The target is a DUF4352 domain-containing protein from Bacilli.

Target sequence: MKKWTMLMLSALLLGECSTDNGNTTKEEVETDSSENETVENTTQETDNESSNEDNDENKIYKIGEPAIITSDLYDFDYEVTVTDFEMTEEVDGVSIFDYVRGLDEDDPTRFAVVYVTIKNISDEAYIPNEMFSANFSDVDQGAGVVAELEFSPELDEELAPGEEINSKVVYTYDLNEENTYWFKYEIMSDEETIFEVTD

Starting minibinder sequence: GLSFEELPDPVQRFVEKYVGPQIDQARFSYDERRGFYEVELPDGSIIELDRRGRLSDIDKAPNGELPEHVARQIDRQQ

Structure prediction before any mutation:
């Protein structure tokens, strides 16, 4: 009630005015950051590893790479880093065989657990689980599946500007042969943010 | 059926943004067994959203034409 409505109202009224100047880590004060310090040192490294199969030109993030993501619905920025990933039979003491009714031991369904650090890089507090969520899929799939948010109750709490939180995002999903999946934010936007994860 | 105003606010925002011009011809319902809202487009395609506006499925009608933002999210490999 108060949490979501307040964030919605604030995001709508102030989202377009927010500047991303949250330098709260390391008390090194950069006074005098001139905007004409644009050094165009574009040394094009090798880019032959990109196998563009479709018209998707978005960067694919790896574990450990922070992504700055803009909410398409609410126009604020957040930062996500995937720190680890696993396919497992149990999360928080809950067995997949108790969570998904009717599974046989031969079924390939597991918990997919994506460990994340989420940082509020905006100037307003928000509740992560109310404002954004990632979908999970095989590589190069469409929407995939939505998260089981009950395994991430810490993301139902307010995250203040400049704060970060370590958490996990949990799905039920079938093992695939490549052990590689996509964890994707803002899938309806023109430029979705894709993390590639491998177990 | 539901009216647009009976949808949760996040679902309303999704529909306004991504369904756009077809919103006036769409029909809305709630699947109580599965806990999802269904947005039926005039071509018979159905978009499924949870109460937080998260896209969980798209069932495209055989000859339907979906809004571009929605069509992108139909599974391409299976």
């Amino acid at each position: 009630m108060k949490k979501w409505t307040m964030l919605m109202l604030s995001a709508l009224l102030l989202g377009e005015c927010s500047t991303d100047n949250g330098n709260t880590t390391k008390e090194e004060v950069e006074t005098d950051s001139s905007e004409n310090e644009t050094v165009e040192n574009t040394t094009q490294e090798t880019d032959n590893e990109s196998s563009n199969e479709d018209n998707d030109e978005n960067k694919i993030y790896k574990i450990g790479e922070p992504a700055i993501i803009t909410s398409d619905l609410y126009d604020f920025d957040y930062e996500v880093t995937v720190t680890d990933f696993e396919m497992t039979e149990e999360v928080d003491g809950v067995s997949i065989f108790d969570y998904v009714r009717g599974l046989d031991e031969d079924d390939p369904t597991r918990f997919a657990v994506v460990y994340v650090t989420i940082k509020n890089i905006s100037d307003e507090a928000y509740i992560p689980n109310e404002m954004f969520s990632a979908n999970f899929s095989d590589v190069d799939q469409g929407a995939g599946v939505v998260a089981e948010l009950e395994f991430s109750p810490e993301l139902d709490e307010e995250l203040a500007p400049g704060e970060e939180i370590n958490s996990k995002v949990v799905y039920t999903y079938d093992l695939n042969e490549e052990n590689t999946y996509w964890f994707k934010y803002e899938i309806m936007s023109d430029e979705e943010t894709i993390f590639e994860v491998t177990d | 059926g539901l009216s647009f105003e009976e949808l949760p606010d996040p679902v309303q925002r999704f529909v306004e943004k991504y369904v756009g011009p077809q919103i006036d011809q769409a029909r809305f319902s709630y699947d109580e067994r599965r806990g999802f809202y269904e947005v039926e487009l005039p071509d018979g395609s159905i978009i499924e959203l949870d109460r937080r506006g998260r896209l969980s499925d798209i069932d495209k009608a055989p000859n339907g034409e979906l809004p571009e933002h929605v069509a992108r999210q139909i599974d391409r490999q299976q």

Every structure and effect described here is a prediction, and none rests on binding measurements.

## Mutant 1: V70M

With V70M, in the binder's second helix, the modelled interaction gets stronger than in the starting design. Valine and methionine both only graze the target's Met188, and as the binder repositions, its Gln73 stops packing against the target's Ala143. These contacts don't explain the gain. The mutant becomes the template, the best design so far and the one on which new edits are made.

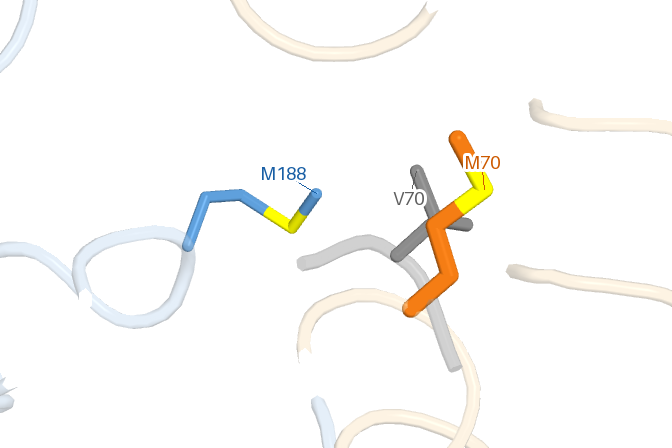
V70M beside the target's Met188, with the old binder laid onto the new pose, the old side chain in gray, the new one in orange and the target residue in blue. These views use one predicted model apiece and draw its polar contacts as dashes; the text follows the consensus of the predictions, so the two can differ.

## Mutant 2: R34I

R34I, in a binder loop, leaves computed binding about the same. Arg34 has no lasting partner on the target, and isoleucine just brushes the target's Met6. The binder's Arg72 gains a hydrogen bond to the target backbone at Ile187, with no clear benefit. The template stays as it is.

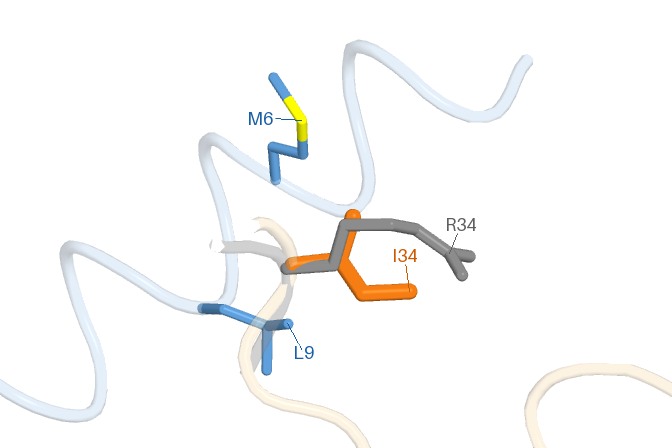
R34I with the target's Met6 and Leu9, the old binder laid onto the new pose.

## Mutant 3: D75E

D75E lengthens an acidic side chain in the binder's C-terminal tail, and computed binding goes down. Asp75 rests against the target's Gly142 and hydrogen-bonds to the backbone of that loop at Gly142, Ala143 and Gly144. Glutamate keeps none of this. Since the charge is unchanged, reach is the likely issue: an extra methylene may carry the carboxylate past the backbone groups it needs to meet. Asp75 stays.

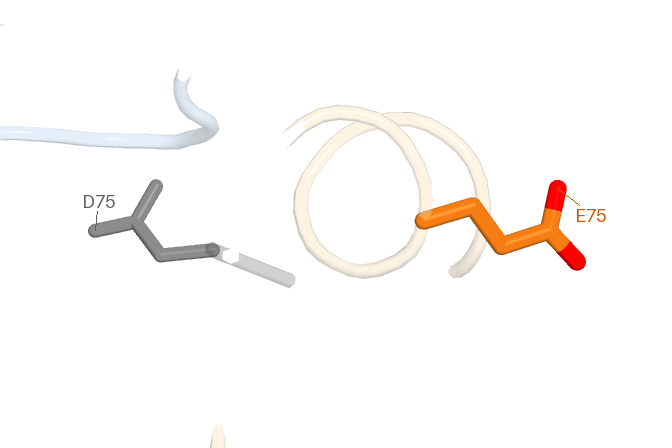
D75E, with the old binder laid onto the new pose and no target residue near enough to draw.

## Mutant 4: L55E

The L55E mutant, edited in the binder's fourth strand, is predicted to bind far more weakly. Leu55 nestles against the target's Ala143, Ile187 and Met188, while its backbone hydrogen-bonds to the target's Asn135. With glutamate, the binder cannot be placed reliably, so there are no new contacts to interpret. Burying a charge against such a nonpolar patch is probably costly, and the template keeps its leucine.

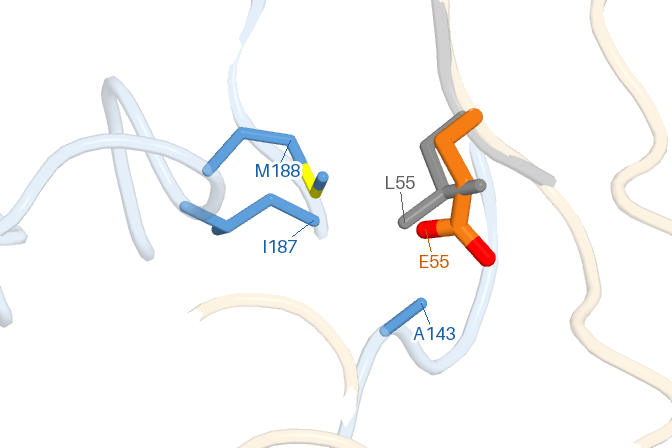
L55E laid onto the earlier design's pose, with the target's Ala143, Ile187 and Met188.

## Mutant 5: R34V and R54N

Combining R34V in a loop with R54N in the fourth strand gives a binder predicted to bind more tightly. Val34 lightly touches the target's Leu7, where arginine had no regular contact. The binder's Arg54 lay across the target's Ser133, Val146 and Leu149 and hydrogen-bonded to the backbone of its Asn129, whereas the shorter Asn54 only skims Ser133 and Val146.

Meanwhile, the binder's Arg72 gains hydrogen bonds to the target backbone at Ile187 and Met188. Shedding bulk may let the binder settle more favorably, though this mutant alone cannot assign credit to either edit. Both join V70M in the template.

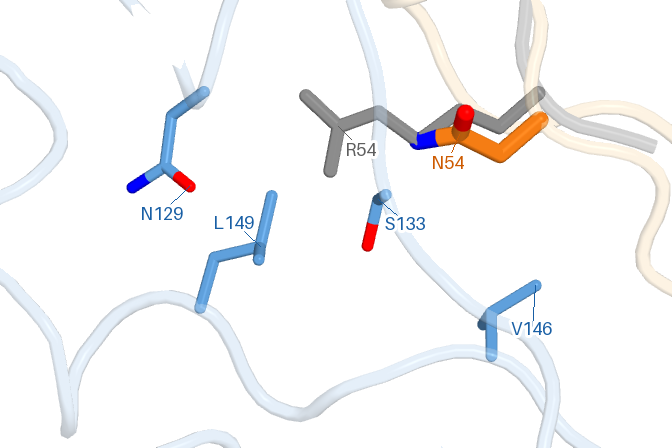
R54N among the target's Asn129, Ser133, Val146 and Leu149.

## Mutant 6: F14Y and E48N

When F14Y in the first helix is paired with E48N in the third strand, the modelled interaction gets weaker. Either ring at binder position 14 sits against the target's Met188, and neither residue at 48 engages the target. The losses lie elsewhere: the target's Glu192 loses its salt bridge to binder Arg72 and its hydrogen bond to binder Gln73, and binder Asp75 no longer rests on the target's Gly142. Either edit could be responsible, and neither is kept.

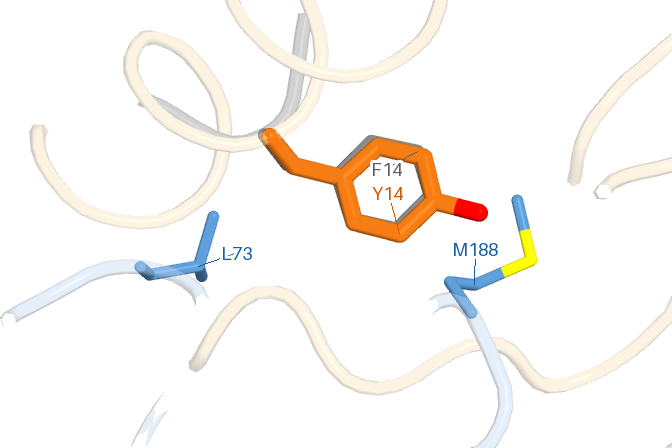
F14Y next to the target's Leu73 and Met188.

## Mutant 7: V34R

V34R restores the binder's original loop residue, and computed binding holds about level. The faint contact with the target's Leu7 disappears at no evident cost. This separates the edits of mutant 5: the advantage survives without Val34, so R54N appears to account for it. The template continues with Val34.

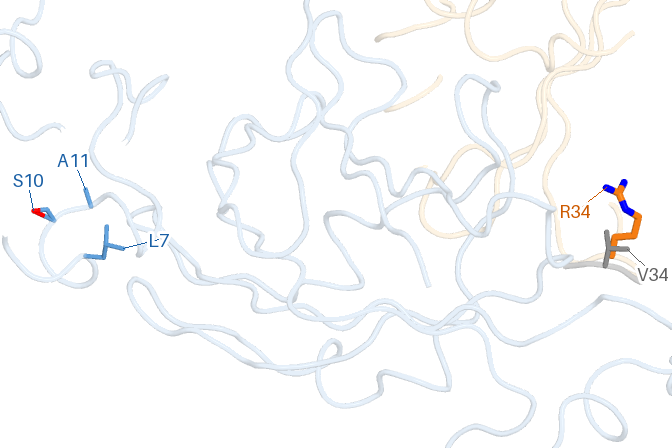
V34R with the target's Leu7, Ser10 and Ala11.

## Mutant 8: K17S and I74R

K17S in the first helix and I74R in the tail together send computed binding sharply down. The binder's Lys17 forms a salt bridge with the target's Asp72, hydrogen-bonds to its backbone, and lies against both it and the neighboring Leu73. Serine retains only a glancing contact with Leu73. In the binder's tail, Arg74 loses the light touch that isoleucine had on the target's Gly142.

Binder Gln73 also loses its main-chain hydrogen bond with target Ala143, binder Asp75 its bond to target Gly142, and binder Arg72 its salt bridge with target Glu192. New contacts elsewhere with the target's Met188 and Glu192 evidently don't compensate. Both edits are plausible causes, and both are dropped.

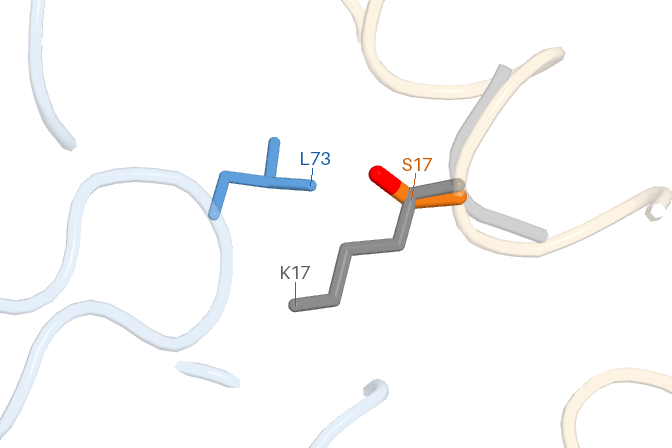
K17S near the target's Leu73, with the old binder laid onto the new pose.

## Mutant 9: R52S and S56A

With R52S in a loop and S56A in the fourth strand, the binder is predicted to bind about as tightly as the template. Arg52 leans on the target's Asn129 and Leu149 and forms a salt bridge with its Asp156, while serine instead hydrogen-bonds to the Asn129 backbone. Ala56 sits against the target's Val146, which Ser56 only grazed.

The binder also gains contacts with the target's Tyr74 and loses packing against its Leu73. Gains and losses may simply cancel, and the template is unchanged.

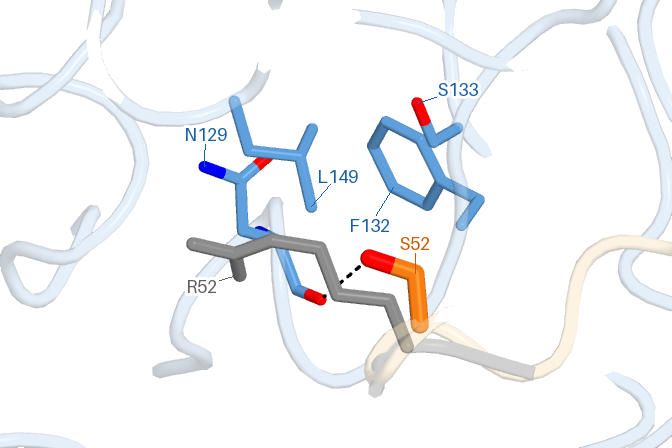
R52S with the target's Asn129, Phe132, Ser133 and Leu149, the old binder laid onto the new pose.

## Mutant 10: I74Y

I74Y puts an aromatic ring in the binder's tail, and the modelled interaction gets weaker. A slight contact with the target's Gly142 gives way to an equally slight one with its Thr31. Perhaps more telling, among several rearranged contacts, binder Gln73 again loses its main-chain hydrogen bond with target Ala143. Position 74 may matter mainly for how it holds its neighbors. Isoleucine stays.

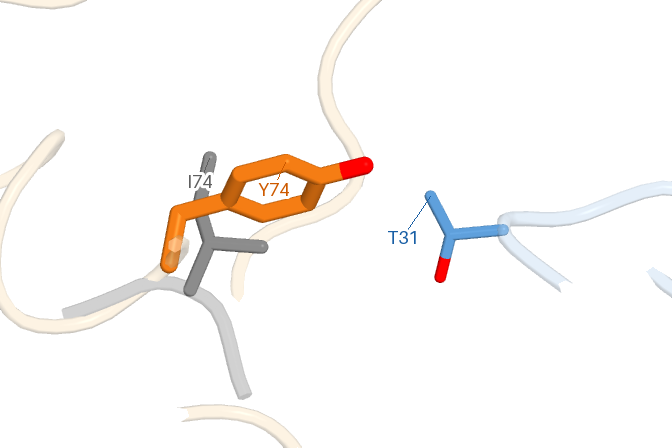
I74Y and the target's Thr31, with the old binder laid onto the new pose.

## Mutant 11: I74L

I74L exchanges isoleucine for its isomer, and the mutant is predicted to bind much more weakly. Leu74 makes no persistent contact with the target. Binder Gln73 once more loses its main-chain bond with target Ala143, and binder Asp75 loses its bond to target Gly142. The binder's Arg76 gains a salt bridge with the target's Glu192 but also comes close to the like charge of its Lys184.

Isoleucine branches right beside the backbone, unlike leucine, tyrosine or arginine. That shape may help keep the tail aligned with the target loop, which would fit the bond lost in every mutant at this position. The edit is not kept.

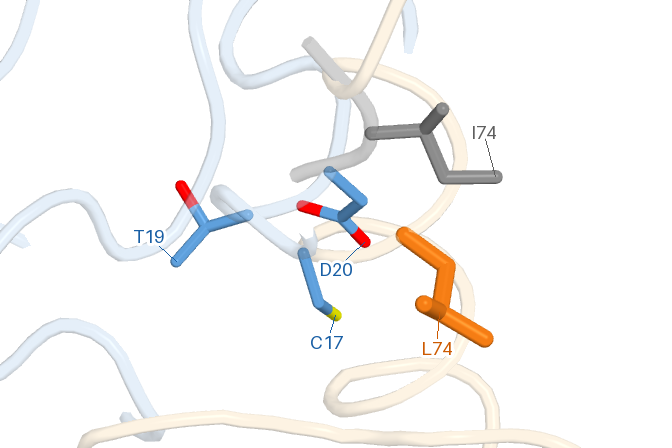
I74L with the target's Cys17, Thr19 and Asp20.

## Mutant 12: Y18L

After Y18L, in the first helix, computed binding goes down steeply. The binder's Tyr18 hydrogen-bonds to the target's Asp72 and presses against its Leu73 and Met188, and leucine holds on to none of them. Binder Arg72 also loses its bonds to the target backbone at Ile187 and Met188. This partly polar, partly greasy site seems to suit a long ring tipped with a hydroxyl, and Tyr18 remains.

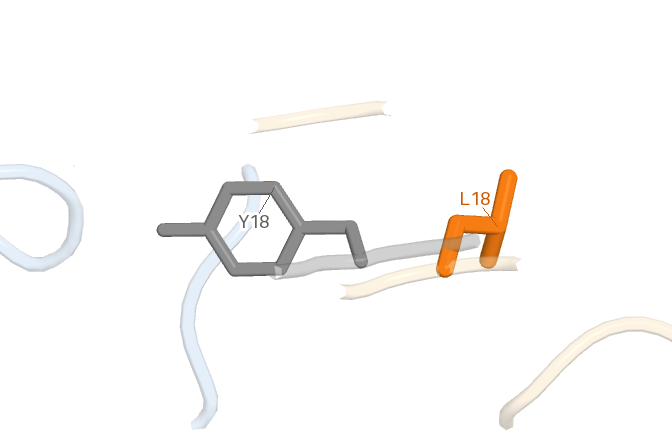
Y18L, with the old binder laid onto the new pose and no target residue within drawing range.

## Mutant 13: V34E

V34E brings a negative charge to the binder loop, with little change in the modelled interaction. Glutamate gives up valine's light touch on the target's Leu7 and finds no stable replacement. Positive, negative and nonpolar residues have now fared alike here, suggesting a position at the fringe of the interface. The template keeps Val34.

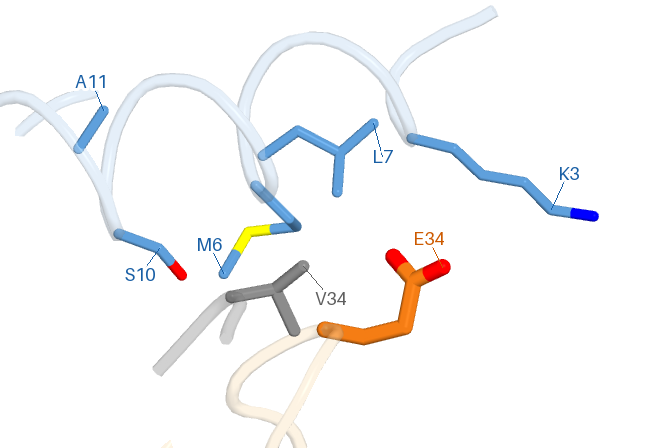
V34E with the target's Lys3, Met6, Leu7, Ser10 and Ala11.

## Mutant 14: L55N and D57W

L55N and D57W, both in the fourth strand, make the modelled interaction far weaker. Asn55 preserves the backbone hydrogen bond to the target's Asn135 and still meets its Met188, but loses leucine's packing against Ala143 and Ile187. Trp57 finds no regular partner, where Asp57 brushed the target's Lys3. Further off, the binder's Lys17 and Tyr18 slip away from the target's Leu73.

The result agrees with L55E in suggesting that position 55 needs a hydrophobic side chain, although the tryptophan may share the blame. Neither edit is carried forward.

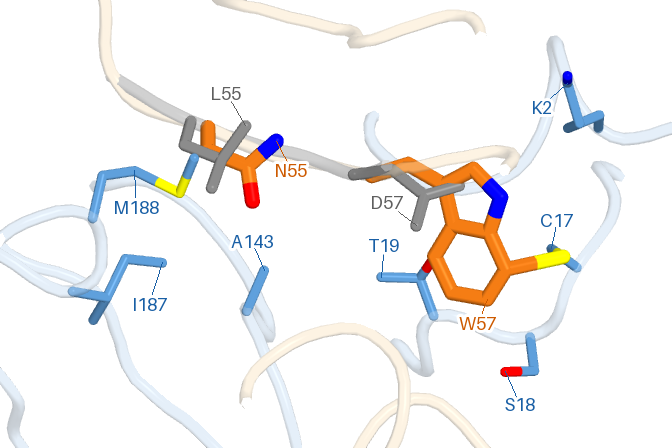
L55N and D57W, with the old binder laid onto the new pose and target residues including Ala143, Ile187 and Met188.

## Mutant 15: V34F

The V34F mutant is predicted to bind about as well as the template. The larger ring makes fuller contact with the target's Leu7, while binder Arg72 loses its hydrogen bond to the target backbone at Ile187. Even added packing from this loop brings no net benefit, so valine stays.

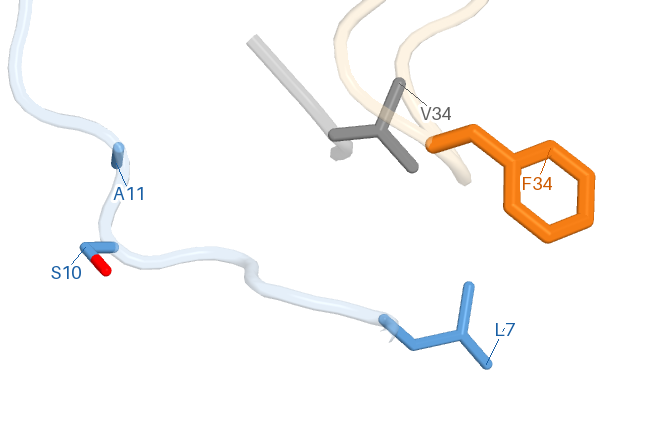
V34F beside the target's Leu7, Ser10 and Ala11.

## Mutant 16: K17R and R76K

K17R in the first helix and R76K in the tail leave computed binding essentially unchanged. Arg17 maintains the salt bridge with the target's Asp72 and the contact with its Leu73, though not the bond to the Asp72 backbone. Lys76 still hydrogen-bonds through its own backbone to the target's Gln141, but gives up packing there and a bond to the target backbone at Asp140. Either basic residue seems to serve at these positions, and the template keeps its original pair.

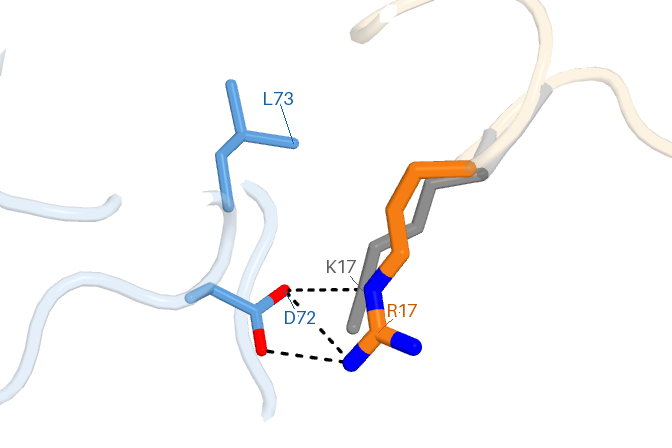
K17R with the target's Asp72 and Leu73.

## Mutant 17: F36V

F36V trims a side chain in the binder's second strand, and the modelled interaction is about as strong as before. Phe36 rests on the target's Val146, a contact that valine does not sustain. That packing appears dispensable, but removing it offers no gain and the edit is not adopted.

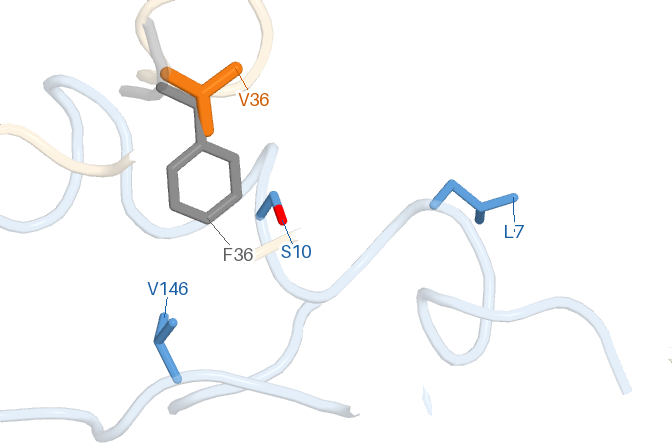
F36V with the target's Leu7, Ser10 and Val146.

## What this target wants from a binder

The best design overall is mutant 5, which carries R34V, R54N and V70M. It is predicted to bind far more tightly than the starting design, and its interface is modelled with confidence.

Final sequence: GLSFEELPDPVQRFVEKYVGPQIDQARFSYDERVGFYEVELPDGSIIELDRRGNLSDIDKAPNGELPEHMARQIDRQQ

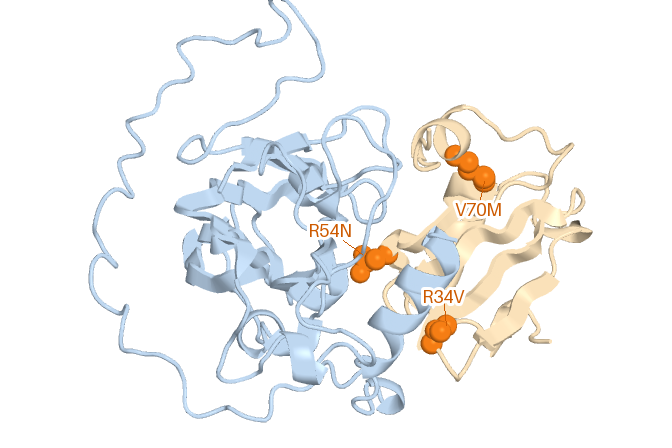
The whole final complex, with the target in pale blue, the binder in pale orange and the side chains that differ from the start as orange spheres.

The predictions favor a hydrophobic center, with binder Leu55 against the target's Ala143, Ile187 and Met188, and binder Phe14 also on Met188. Beside it, they favor tyrosine at binder position 18 and a basic residue at 17, lysine or arginine, to engage the target's Asp72 and Leu73.

Near the binder's C-terminus, they favor precise hydrogen bonding to the target backbone. Binder Arg72 and Gln73 reach the target loop containing Ile187 and Glu192, while binder Gln73, Asp75 and Arg76 line the target loop from Asp140 to Gly144. This arrangement does best with the short aspartate at 75 and with isoleucine at 74, even though the isoleucine hardly meets the target. Methionine at 70 and asparagine at 54 are also preferred despite their faint contacts, while positions 34 and 36 tolerate the replacements tried.

The predictions argue against a charged or polar residue at binder position 55, leucine at 18, a longer acid at 75, and replacing Ile74, even with a residue as similar as leucine.